The starting design is a 64-residue helical minibinder that rests against a largely loop-built surface of its target, a DUF2750 domain-containing protein from Alcaligenaceae.

Target sequence: MVTGQYISFIESVAQSKRVFTLMGEGESALSTSLHFLDEEGNEAPVLCVWSLEALASYHKKEGWKNFKLKVIPLEEFIENWCLGMFFDGVIVGVNFDQHMFGKEVTSLELAEDLIQQLEQNLINIEFKNFKDLEELKEYISSLNNN

Starting design: DIFFDEDYFEKAENIDELIYLLKRVLKKILRNYKQGLITKEEKIEAIELAIDYFLDAFEKFLKQ

The two are predicted to dock like this:
Amino acid sequence: MVTGQYISFIESVAQSKRVFTLMGEGESALSTSLHFLDEEGNEAPVLCVWSLEALASYHKKEGWKNFKLKVIPLEEFIENWCLGMFFDGVIVGVNFDQHMFGKEVTSLELAEDLIQQLEQNLINIEFKNFKDLEELKEYISSLNNN
Amino acid sequence: DIFFDEDYFEKAENIDELIYLLKRVLKKILRNYKQGLITKEEKIEAIELAIDYFLDAFEKFLKQ
Repeated sequence: MVTGQYISFIESVAQSKRVFTLMGEGESALSTSLHFLDEEGNEAPVLCVWSLEALASYHKKEGWKNFKLKVIPLEEFIENWCLGMFFDGVIVGVNFDQHMFGKEVTSLELAEDLIQQLEQNLINIEFKNFKDLEELKEYISSLNNN
Repeated sequence: DIFFDEDYFEKAENIDELIYLLKRVLKKILRNYKQGLITKEEKIEAIELAIDYFLDAFEKFLKQ
């Protein structure tokens, strides 16, 4: 079921070209990782993202009740957010459910899966900092080797 | 009906590891609640799910 929710995220986002998250005043929608540790051995921070507005909006409650919906264009998500999260050691929490459980994935793995889906569906997307998908894939590959 | 990862408890090679994984997810649920990310009712539901999935995995070890 969790695997199916991740696949659904990938397929939905590749088509809609939008990713949803929540933002407070100077704060991202952060949780802590169940699987990943940072360099100091503490639970890594997790940025929560959703494939649909309604899924993200459900979480505007309790501590996040005053957070606002943030819509991220897919190209910006891949080249700015995923790359930035890699350098910051931030894990991505994908389509977390009402209990805040779901797939945790590295930002580079998520970026690669999104790129693969775009290629499979023959979807063209323009990046601000990269000429095309091949240049971006080469950059990501170089990050994985270091 | 959904945990973080469908094979979370399948990683355990023995009962001690299975218990460790349960403790880890229970601590995560408590952190989620302490951080105000889930309601009290959602916390209780998550604990019940974790225990149910743990017991399903535990049954496999009893058959060995």

The binder's first two helices lie against target L34, H35 and F101. The loop after helix 2 reaches target W64 and M100, and helix 3 meets target Y58, K61 and H99. All structures and outcomes here come from computation, and none has been measured at the bench.

Swaps name binder residues. Each design is built on and compared with the reference, the best design so far, which is initially the starting one.

## Design 1: E45K

E45K is predicted to be harmful. Binder E45, in helix 3, lies against target H99 and hydrogen-bonds to it. With lysine, the binder cannot be placed reliably, so the histidine may prefer an acidic partner.

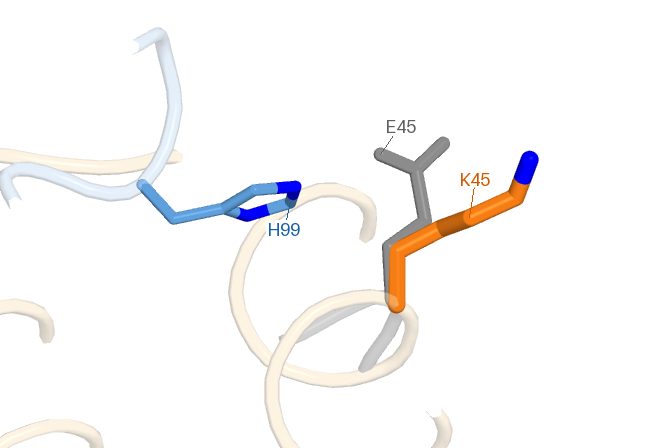
E45K beside target H99, with the old side chain gray, the new one orange and the target blue. These views use one predicted model apiece and draw its polar contacts as dashes; the description keeps to bonds found in a majority of the models.

## Design 2: E45V

E45V also gives a poorer predicted binder. Valine still touches target H99 but cannot hydrogen-bond through its side chain, and binder N32 loses its bond to the H99 backbone. Both swaps at 45 suggest that glutamate's ability to accept a hydrogen bond matters.

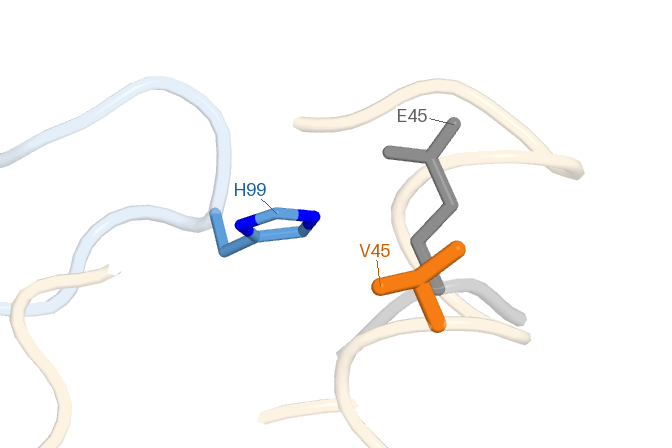
E45V beside target H99.

## Design 3: R31A+E42D

R31A+E42D is predicted to be harmless, and the reference stays. In helix 2, alanine gives up arginine's hydrogen bond to target T32 and salt bridge to target E43, but binder K27 pairs with E43 instead, perhaps compensating. In helix 3, the shorter aspartate keeps the salt bridge to target K61 while losing the hydrogen bond to target Y58.

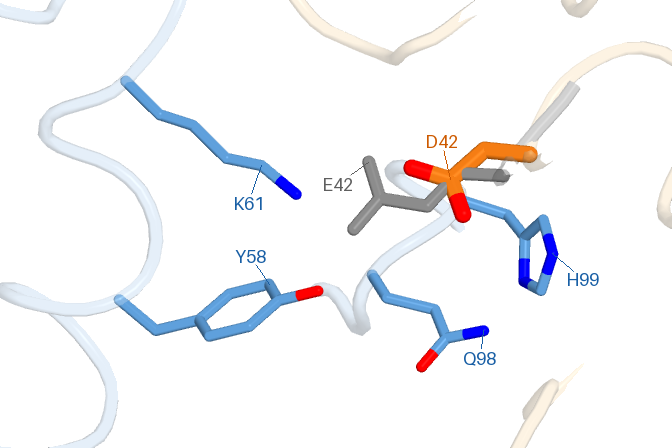
E42D with target Y58, K61, Q98 and H99.

## Design 4: L37A+E42D

The prediction for L37A+E42D is a poorer binder. Alanine in the loop still touches target W64 and M100, though with less nonpolar surface, and D42 keeps only its salt bridge to target K61. E42D was tolerated in design 3, which casts suspicion on L37A, but neither swap is isolated.

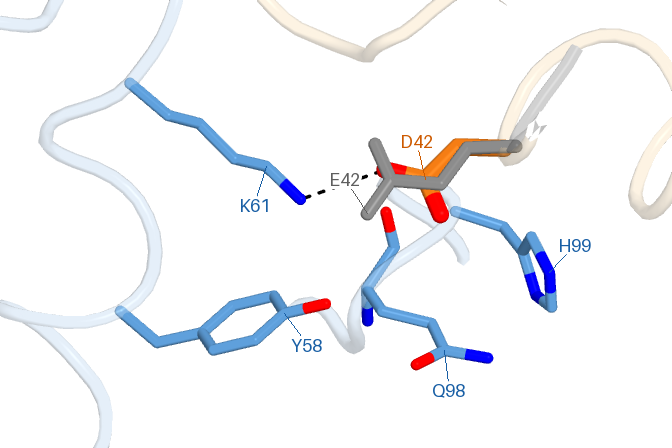
E42D with target Y58, K61, Q98 and H99.

## Design 5: E42S

E42S is predicted to do harm. Serine is uncharged and probably too short to replace glutamate's links to target Y58 and K61. No dependable binding position emerges, so the details are uncertain.

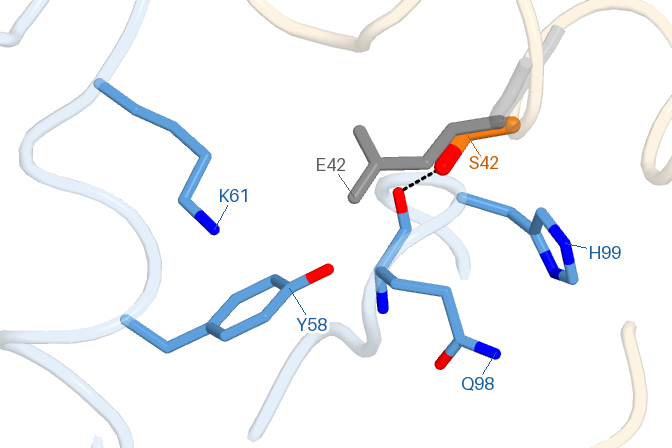
E42S near target Y58, K61, Q98 and H99.

## Design 6: F4E+L37G

F4E+L37G leaves predicted binding about level and is not kept. Glutamate in helix 1 abandons phenylalanine's packing against target L34, H35, F101 and G102, while binder I2 moves onto F101. G37 trades nonpolar contact for backbone hydrogen bonds to target H59 and K61. These rearrangements may offset the losses.

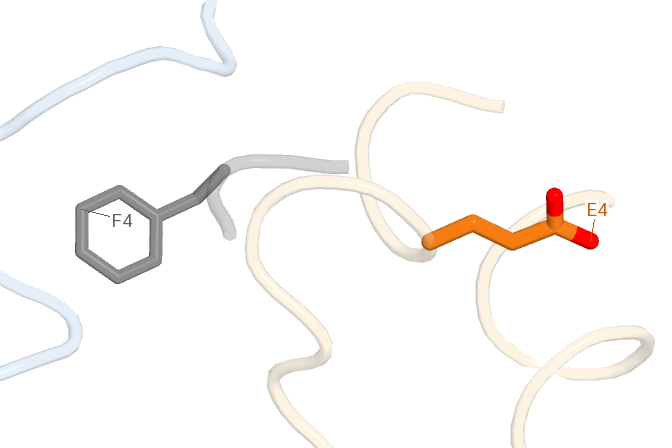
F4E, with the old binder overlaid on the new pose and no target residue near enough to draw.

## Design 7: L37N

On its own, L37N makes a poorer predicted binder. The polar asparagine keeps contact with target W64 but loses M100. Leucine probably suits this nonpolar pair better, although design 6 shows that a rearranged loop can do without it.

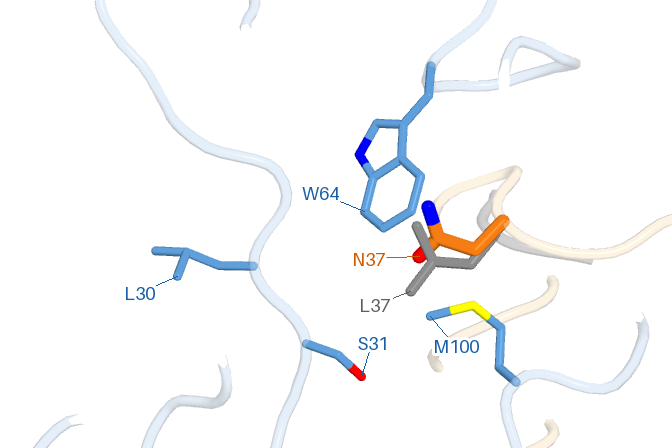
L37N with target L30, S31, W64 and M100.

## Design 8: K28E

K28E is predicted to be harmless but no improvement, so it is set aside. Like lysine, glutamate at this helix 2 position hydrogen-bonds to target S31 and T32 and touches L34, though it loses F101. These neutral partners apparently accept either charge.

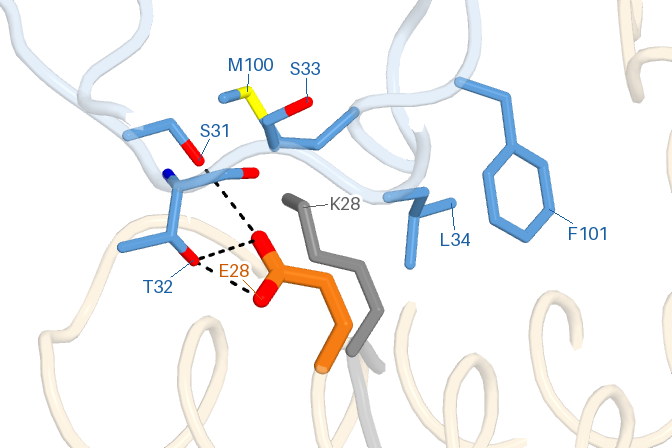
K28E among target S31, T32, S33, L34, M100 and F101.

## Design 9: I38K+A46V

I38K+A46V is predicted to be very harmful. In the reference, loop residue I38 nestles against target H99 and M100, and A46 in helix 3 touches H99. The new design has no trustworthy placement. Burying a charge or crowding the histidine could be responsible, and the two cannot be separated.

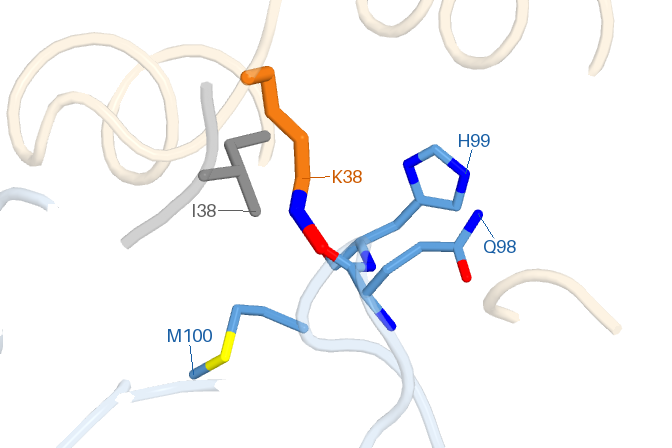
I38K near target Q98, H99 and M100.

## Design 10: E42Y

With E42Y, the design is a poorer predicted binder. A bulky, neutral ring cannot form glutamate's salt bridge to target K61, and the prediction fails to settle on a clear arrangement.

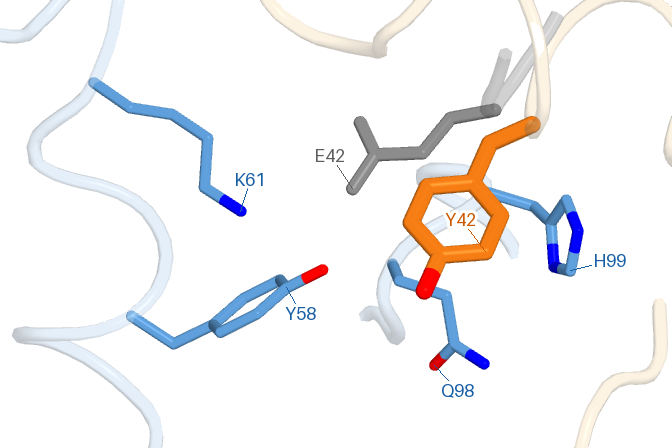
E42Y near target Y58, K61, Q98 and H99.

## Design 11: K28H+E42Y

K28H+E42Y comes out about even in predicted binding, leaving the reference in place. H28 touches target L34 and hydrogen-bonds to target E43, while Y42 lies against target Q98 and H99. Compared with design 10, K28H offsets the tyrosine's cost, possibly through that new bond. The salt bridge at 42 thus seems useful but not indispensable.

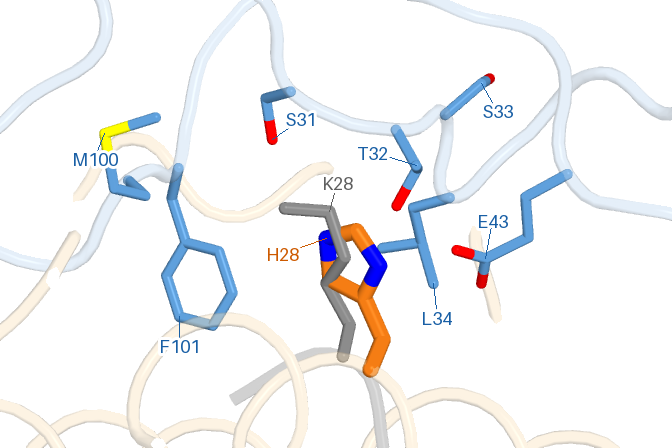
K28H among target S31, T32, S33, L34, E43, M100 and F101.

## Design 12: D5M

D5M gives a much better predicted binder and becomes the reference. Aspartate in helix 1 only grazes target V2 and H35, whereas methionine packs against target F101. Its flexible, nonpolar side chain suits an aromatic ring, which probably explains much of the gain. Nearby, binder F3 gains contact with target Q98, and the F4 backbone bonds to target D97.

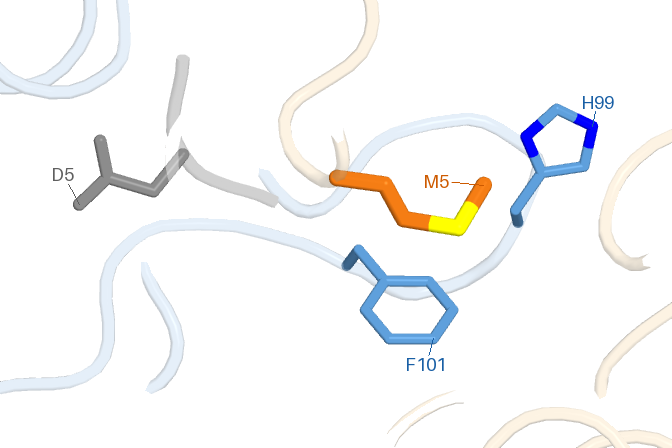
D5M with target H99 and F101, the old binder overlaid on the new pose.

## Design 13: R31Y

A large predicted loss follows R31Y. Tyrosine rests on target S31 and T32 but forfeits arginine's hydrogen bonds to T32 and the S33 backbone, along with the E43 salt bridge. Alanine was tolerated in design 3, on a different background, so the harm may reflect the ring's bulk or the lack of a substitute partner for E43.

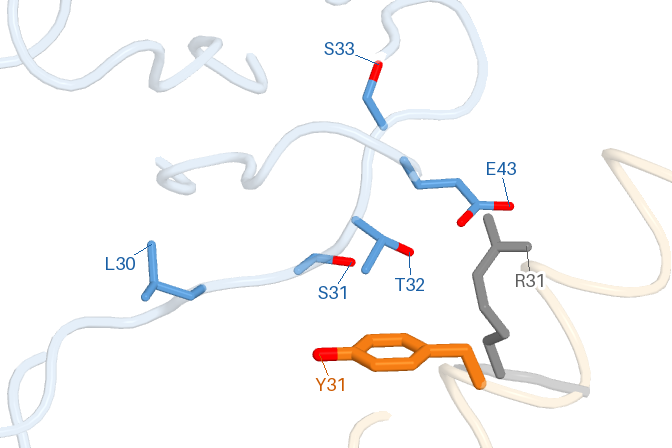
R31Y with target L30, S31, T32, S33 and E43.

## Design 14: F3P

F3P is predicted to be helpful and is carried forward. Phenylalanine, just before helix 1, touches target Q98 and H99, while proline makes no lasting contact. Binder F4 regains target L34 but loses its bond to D97. Proline may stiffen the entry to the helix, though the contacts alone do not explain the gain.

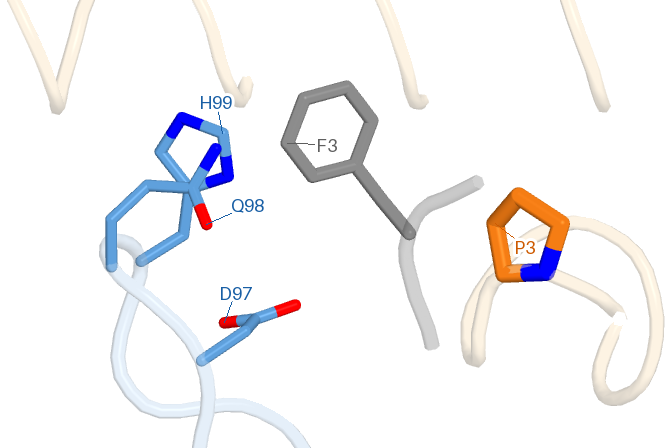
F3P near target D97, Q98 and H99.

## Design 15: L21K+K23I

L21K+K23I yields a better predicted binder, the new reference. Neither helix 2 position holds a contact with the target, before or after. Binder D1 gains target M1, and binder R24 replaces Y8 against target H35. The benefit is presumably indirect and cannot be assigned to either swap.

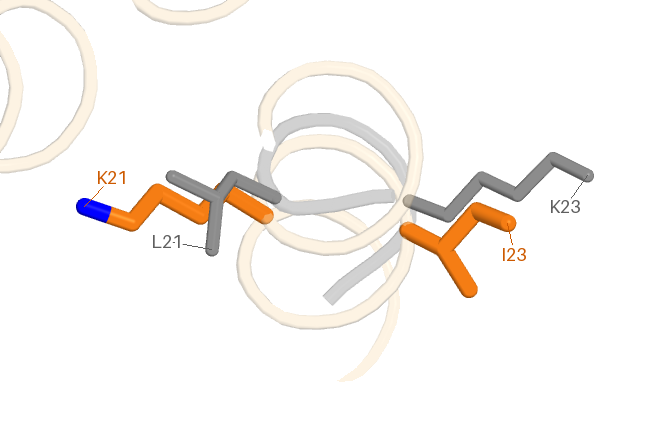
L21K+K23I, with no target residue near enough to draw.

## Design 16: I2N

I2N is predicted to be harmful and is dropped. The backbone of binder I2 pairs with that of target M1, whereas asparagine hydrogen-bonds to target D97 and H99. Binder F4 leaves target L34 and F101, suggesting that the new bonds come at the expense of more useful packing.

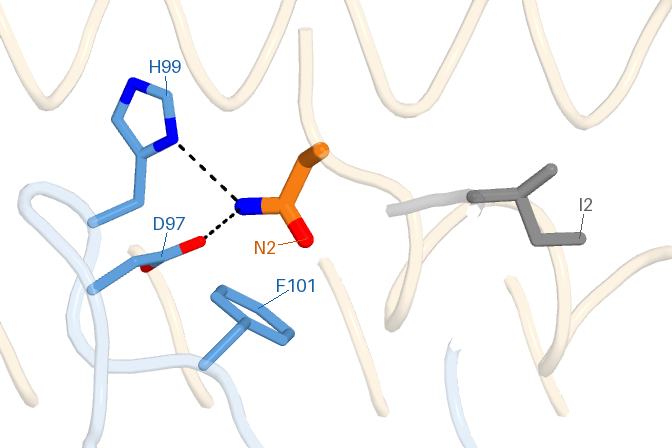
I2N with target D97, H99 and F101, the old binder overlaid on the new pose.

## What the target wants

The best is design 15, carrying F3P+D5M+L21K+K23I. It is a far better predicted binder than the start, with a confidently modelled interface.

Final design: DIPFMEDYFEKAENIDELIYKLIRVLKKILRNYKQGLITKEEKIEAIELAIDYFLDAFEKFLKQ

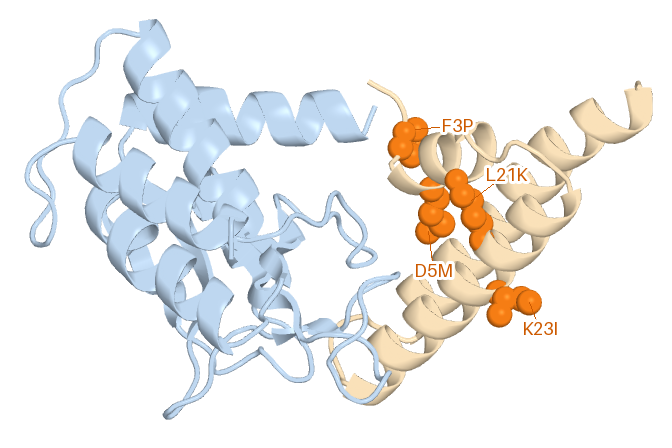
The final complex, with the target pale blue, the binder pale orange and the changed side chains as orange spheres.

The predictions favor nonpolar cover for target F101 and L34, supplied by binder F4, Y8, V25, I29 and above all M5, the clearest single gain. They favor keeping binder L37 against target W64 and M100, and I38 and a small A46 against target H99, although the last two were only changed together.

Around this packing, the preferred polar partners are binder E45 for target H99, an acid at 42 for target K61, and R31 for target T32 and E43. Binder position 28 tolerates either charge, and proline suits position 3. The changes to avoid are lysine or valine at 45, serine or tyrosine alone at 42, tyrosine at 31, asparagine at 2 or 37, and the pairs I38K+A46V and L37A+E42D.